# Fitting a helical minibinder to a polar, loop-rich surface

How does a protein grip a surface whose side chains are mostly small or polar? Polar groups are already well served by water, so a binder that covers them must replace the hydrogen bonds it displaces and make good use of any nonpolar surface nearby. This site on a bacterial secondary thiamine-phosphate synthase enzyme poses that problem to an 85-residue minibinder. All structures and binding effects described here are computed, not measured.

Target sequence: MQEFSLSTPAEGFIDITGKVNEALSASGIKNGICLVFVPHTTAGVTINENADPAVVTDMLAAFSLLVPDIAYRHQEGNSPAHIKASLVGSSVSLPVINGTMRLGTWQGIYFCEFDGPRRRRVCVSFVGG

Starting binder: SNLALAIEESREMAELEEGFLYAKFLVDKYSKQGKYDWAMRVAKNRLFAIEQSRPGAEGRPPKLYALASKYIKEMEAIIAELKKQ

Folding the sequences together gives this model.
């Protein structure tokens, strides 16, 4: 299992596809499964379009509408971030074939920050031969 | 088998072309809107995606490597033109 860190904005999606590719190359795995795991309760990871930057802009705007500002009981005041992290999820997995991740033409791997700026960790594991 | 490898190479070449053409479309769209930072982001993201899919010469079929190399050069030219904006 490999791990890397990144500095994040207050809120945003950071394309980590390159860092995951570096981890894959270092692993020597040619065929198998790549697992990307975010060990945080206010950040997540998802696979979505990284070709048109408008997609991320639209997703962030829509998330702010989907998670209303109500009277939350959590004293830290970051319940919207916990909710958004839960909606996105904390892991993604994808096939590795012939030494490459089988991402579609438009797909990238996004680290999703909902309660930054922070120093965050990402775990990358490979299962295969 | 040679047939399975040929089918996979053809599919990957089509995917490279689709990705390149879509990136060009988006660059043109955002450039016409005066959104040169978004156009640059599209171009750089596509260049990176092509570079990540291209292992060294030993790791790629010759036709696929040649096509990826062609599109890398074209994306680099687009980025250079965008920097003048």
């Amino acid at each position: 299992m490999q791990e890397f860190s990144l500095s994040t904005p207050a809120e945003g999606f950071i394309d980590i596809t390159g860092k995951v590719n570096e981890a894959l190359s270092a692993s020597g795995i040619k065929n198998g499964i790549c697992l990307v795991f975010v060990p945080h309760t206010t950040a997540g990871v998802t696979i979505n379009e990284n070709a048109d930057p408008a997609v991320v802009t639209d997703m962030l705007a829509a998330f702010s509408l989907l998670v209303p500002d109500i009277a939350y009981r959590h004293q830290e005041g970051n319940s919207p971030a916990h909710i958004k992290a839960s909606l996105v999820g904390s892991s993604v997995s994808l096939p590795v074939i012939n030494g490459t991740m089988r991402l579609g033409t438009w797909q990238g791997i996004y680290f999703c920050e909902f309660d930054g700026p922070r120093r965050r960790r990402v775990c990358v594991s490979f299962v295969g031969g | 088998s040679n047939l399975a490898l040929a089918i996979e190479e053809s599919r990957e070449m089509a995917e490279l072309e689709e990705g390149f053409l879509y990136a060009k479309f988006l660059v043109d769209k955002y450039s016409k809107q005066g959104k040169y930072d978004w156009a640059m982001r599209v171009a750089k993201n596509r260049l990176f995606a092509i570079e990540q899919s291209r292992p060294g010469a030993e790791g790629r079929p010759p036709k696929l490597y040649a096509l990826a190399s062609k599109y890398i050069k074209e994306m680099e030219a687009i980025i250079a033109e965008l920097k003048k904006q």

From the binder's first helix, Y22 lies against target A51 and W106, while L26 and Y30 meet target D52, Y30 with a hydrogen bond. From the second helix, W38, R41 and V42 gather around target P53. Binder N45 and R46 hydrogen-bond to the target backbone at N50 and T105, respectively. Farther along, binder F48 touches target G18, and binder Q52 hydrogen-bonds to target N21.

Each step edits the parent, the best binder so far, and is judged against it.

## Around target R102 and T105, and out to the third helix

In step 1, the binder bearing R11W and R46T is predicted to underperform the parent. Binder R11 originally sits near the like charge of target R102, while R46 bonds to the target's T105 backbone. The variant cannot be placed reliably on the target. Loss of that bond is a plausible cause, but the paired edits cannot be separated, and both are dropped.

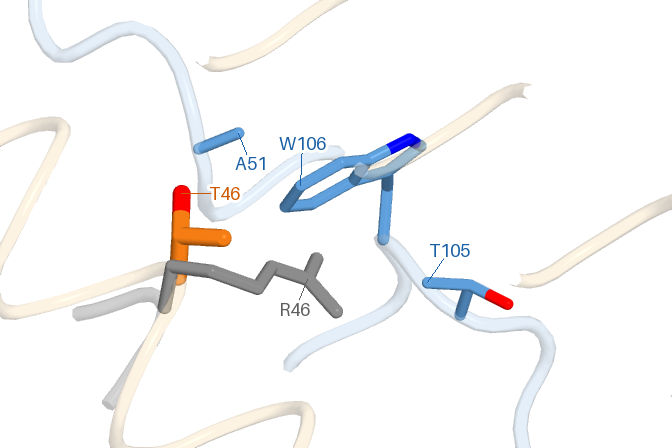
R46T near target A51, T105 and W106, with the old side chain gray, the new one orange and target residues blue. These views use one predicted model apiece and draw its polar contacts as dashes; the discussion ignores those that don't recur across predictions.

For K83E, in step 2, predicted binding is essentially unaffected. Neither lysine nor glutamate at this third-helix position keeps in contact with the target, which probably explains why the charge reversal matters so little. The parent stays.

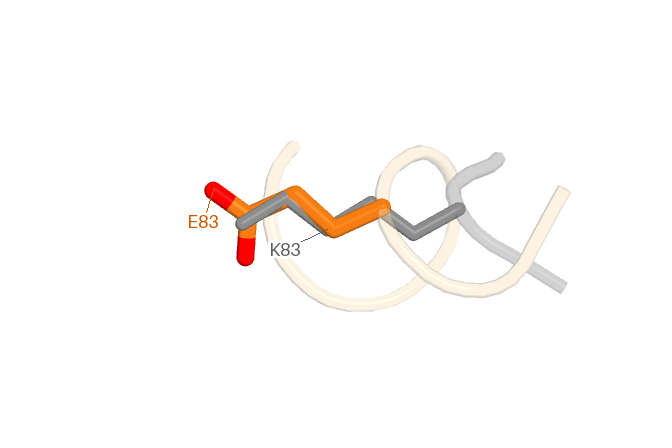
K83E, with no target residue close enough to draw.

In step 3, the sequence containing R11E is modelled to bind about as tightly as the parent. Glutamate removes the like-charge pairing with target R102 but finds no lasting partner, suggesting that the repulsion costs little. The edit is not kept.

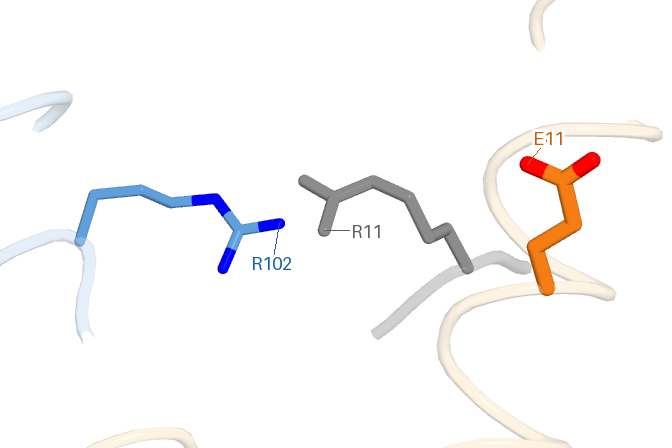
R11E beside target R102.

## The target loops bearing D52 and W106

In step 4, the V42R variant's predicted affinity falls sharply. Binder V42 rests against target P53, whereas the arginine variant has no dependable bound arrangement. A long, charged side chain probably fits poorly where a compact, nonpolar one meets the proline ring. Valine stays.

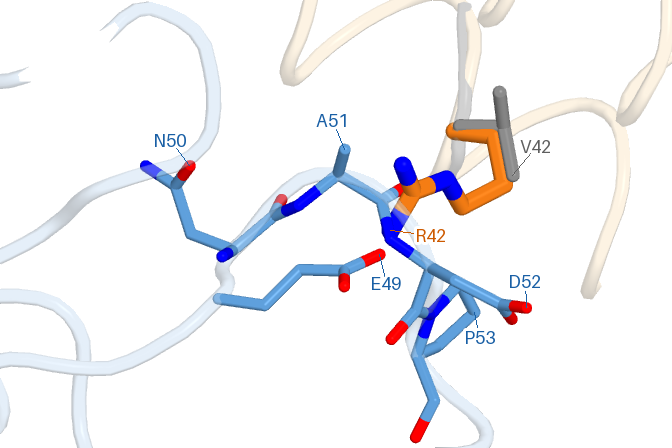
V42R, laid onto the parent's pose, with target E49, N50, A51, D52 and P53.

The E15T edit of step 5 is about neutral for predicted binding. In the first helix, glutamate only grazes target R102 and T105, while threonine settles against T105. A closer contact need not bring a net gain, and the edit is left behind.

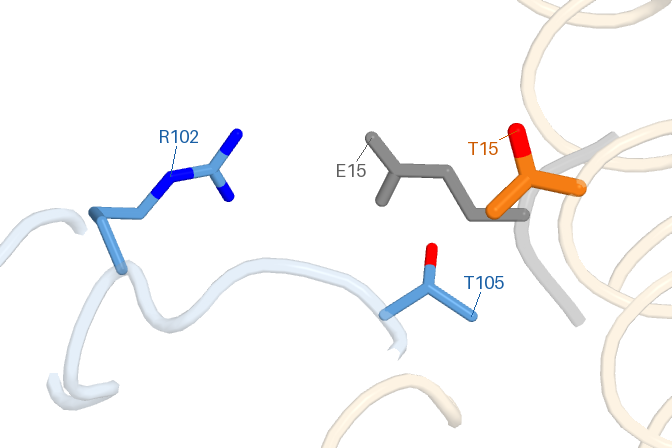
E15T with target R102 and T105.

Per the model, step 6's L26V and R46Q probably lower affinity greatly. In the parent, L26 leans on target D52 and R46 bonds to the target's T105 backbone; the variant's placement is uncertain. Both replacements are shorter and may fail to reach their partners, but neither can be blamed alone. Both are discarded.

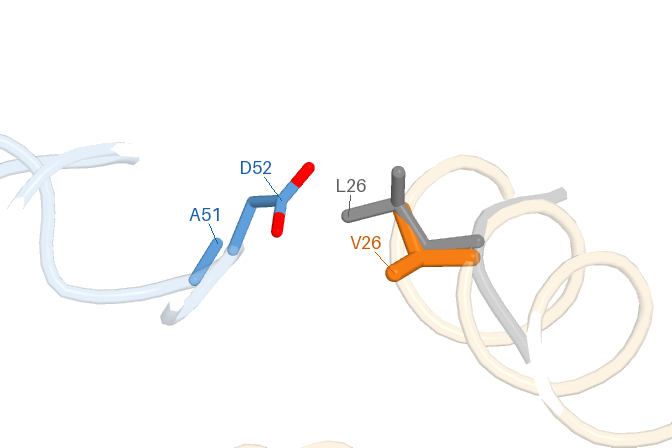
L26V with target A51 and D52.

In step 7, the binder bearing E18Y and Q52S is expected to perform like the parent. Tyrosine lies against target W106, which glutamate only brushes. Serine gives up glutamine's hydrogen bond and close fit with target N21, just skimming N21 and T100. A gain may offset a loss, or both may matter little. Neither edit is retained.

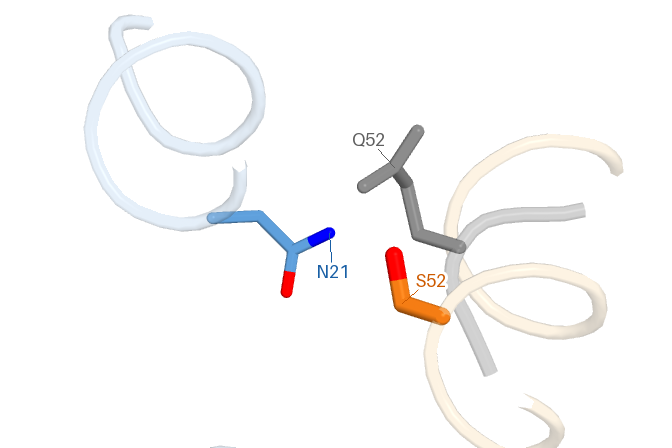
Q52S beside target N21.

With Y22V and R41I, in step 8, predicted binding improves. Valine keeps tyrosine's contact with target W106 but loses A51, and isoleucine takes over arginine's contact with target P53. Elsewhere, binder Y30 gains contact with P53, while binder Q52 no longer rests against target N21. Compact nonpolar side chains may suit the tryptophan and proline rings better, though the credit belongs to the pair. This becomes the parent.

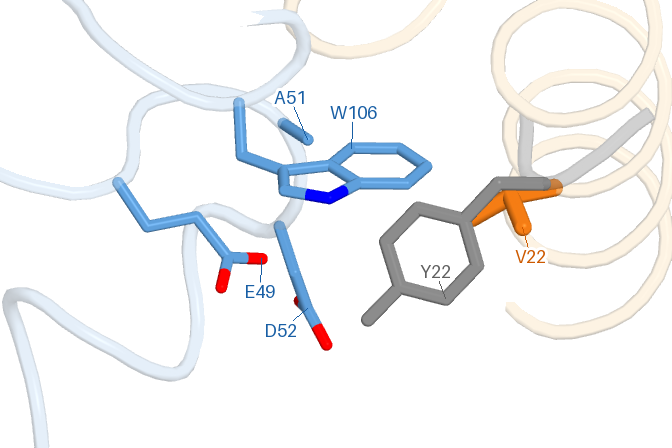
Y22V with target E49, A51, D52 and W106.

In step 9, the sequence containing R46L is predicted to bind far more loosely. Leucine's side chain cannot reproduce arginine's hydrogen bond to the target's T105 backbone, and no convincing complex emerges. This edit comes alone, so it points to R46 itself, probably for its reach and its ability to donate hydrogen bonds. Arginine stays.

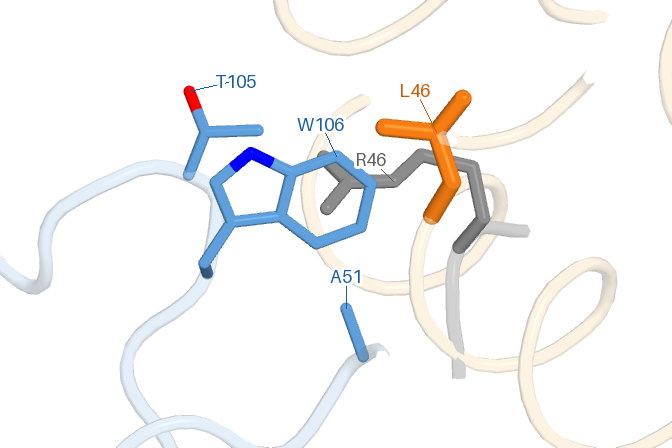
R46L with target A51, T105 and W106.

## The fringe of the first helix

In step 10, the A14P variant's computed affinity increases. Neither residue touches the target consistently, so the contacts do not explain the gain. Proline usually disrupts helices and might alter the local shape, but that is conjecture. A14P is carried forward.

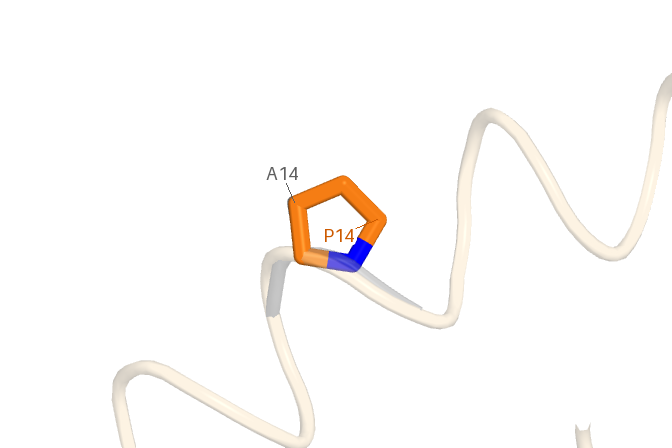
A14P, with no target residue near enough to show.

The E12W edit of step 11 hurts predicted binding. Glutamate and tryptophan alike make only glancing contact with target R102, leaving the cause unclear. A large aromatic ring with little to bury against may be a liability. The parent keeps E12.

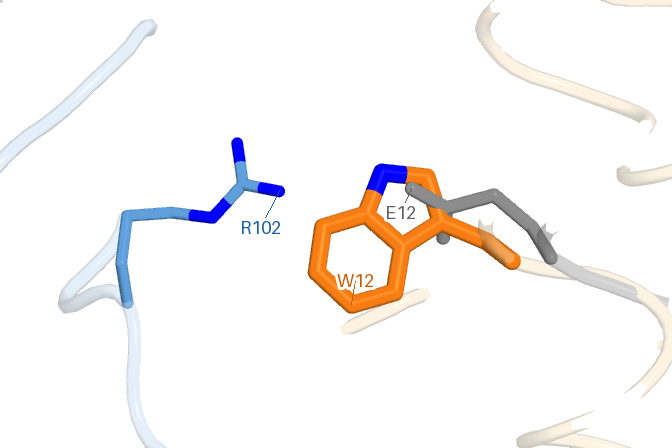
E12W near target R102.

## Along the binder's second helix

According to the model, F48L in step 12 probably lowers affinity. In the current parent, phenylalanine spans target T17, G18 and N21. Leucine reaches only G18, although binder Q52 regains contact with N21. A broad, flat ring seems better suited to the open helical surface around a glycine, which has no side chain. F48 stays.

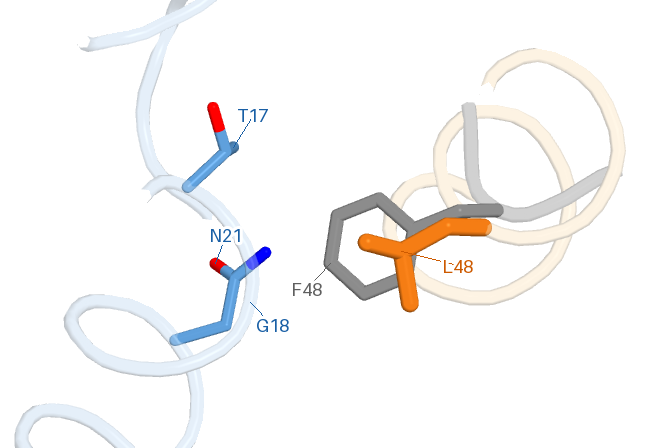
F48L with target T17, G18 and N21.

In step 13, the binder bearing R46Y falls far short of the parent in predicted binding. Arginine bonds to the target's T105 backbone, whereas the tyrosine variant cannot be positioned with confidence. Tyrosine can also donate a hydrogen bond, so arginine's flexible reach or positive charge probably matters too. The edit is dropped.

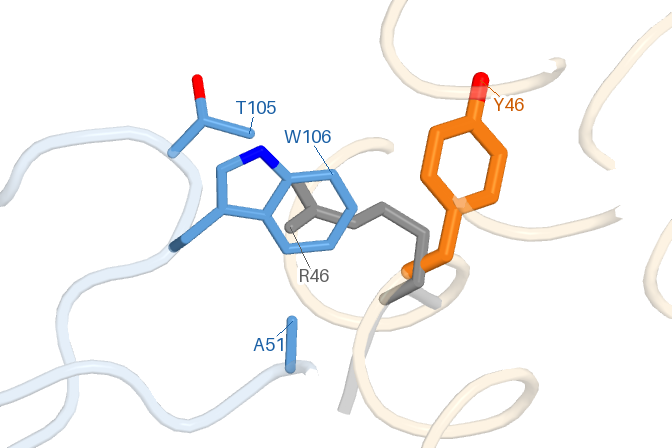
R46Y with target A51, T105 and W106.

With W38D, in step 14, modelled binding suffers. Tryptophan covers target P53 and A54, while aspartate retains only P53. A small, charged group is probably a poor cover for this nonpolar patch, and the parent stands.

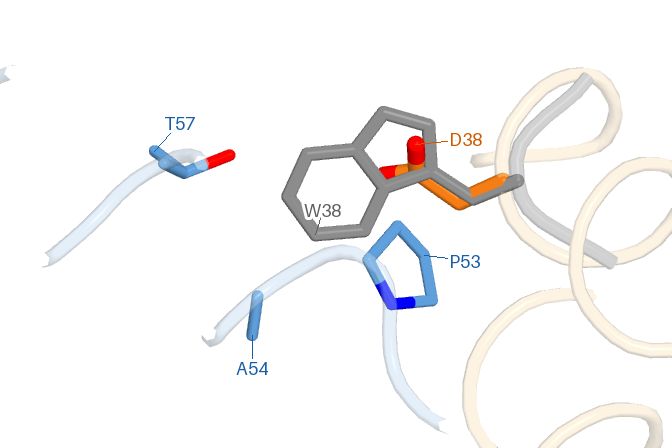
W38D with target P53, A54 and T57.

In step 15, the sequence containing W38L is expected to bind more loosely. Leucine also keeps target P53 and loses A54. Since a nonpolar replacement falls short as well as a charged one, the breadth of the tryptophan ring seems to count. W38 remains.

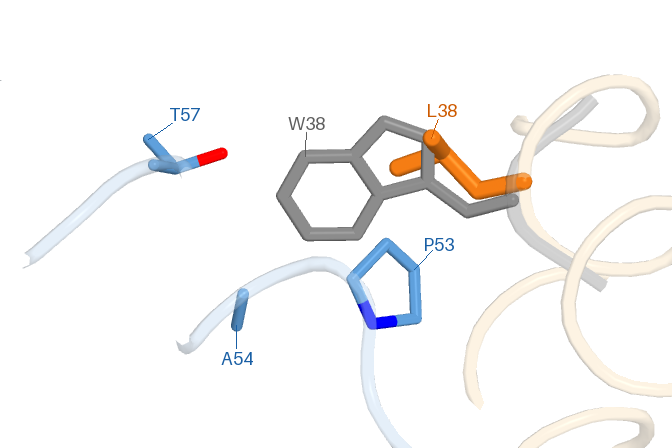
W38L with target P53, A54 and T57.

In step 16, the P55K variant's predicted affinity increases. Near the end of the second helix, proline has no persistent target contact, whereas lysine lies against target T100. Binder G56 and E58 also gain backbone hydrogen bonds to target N98. Removing proline may free the backbone to approach this loop, with lysine's long hydrocarbon stem adding contact. The edit is kept.

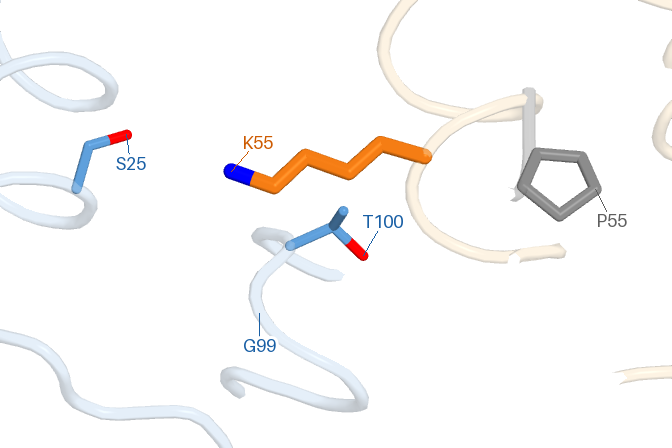
P55K with target S25, G99 and T100.

## The interface as a whole

The best design carries A14P, Y22V, R41I and P55K. It is predicted to bind far better than the starting binder, and its interface is modelled with confidence.

Final binder: SNLALAIEESREMPELEEGFLVAKFLVDKYSKQGKYDWAMIVAKNRLFAIEQSRKGAEGRPPKLYALASKYIKEMEAIIAELKKQ

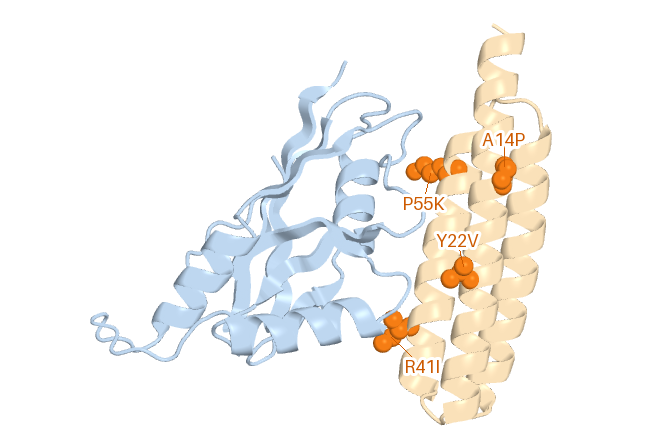
The final complex, with the target pale blue, the binder pale orange and side chains that differ from the start as orange spheres.

The predictions favor nonpolar cover for target P53: a broad tryptophan at binder position 38, a compact valine at 42, and isoleucine at 41. That isoleucine is supported only together with binder V22, which joins binder E18 against target W106. They also favor phenylalanine at binder 48 over target G18, arginine at 46 for the target's T105 backbone, and lysine rather than proline at 55 beside the target's N98–T100 loop. Proline at binder 14 helps for reasons the contacts leave open.

Binder L26 and Y30 remain against target D52, and binder N45 bonds to the target's N50 backbone, although none is tested alone. In the binder, the predictions argue against smaller side chains at 38 or 48, tryptophan at 12 and, most strongly, a long charged residue at 42 or the replacement of R46.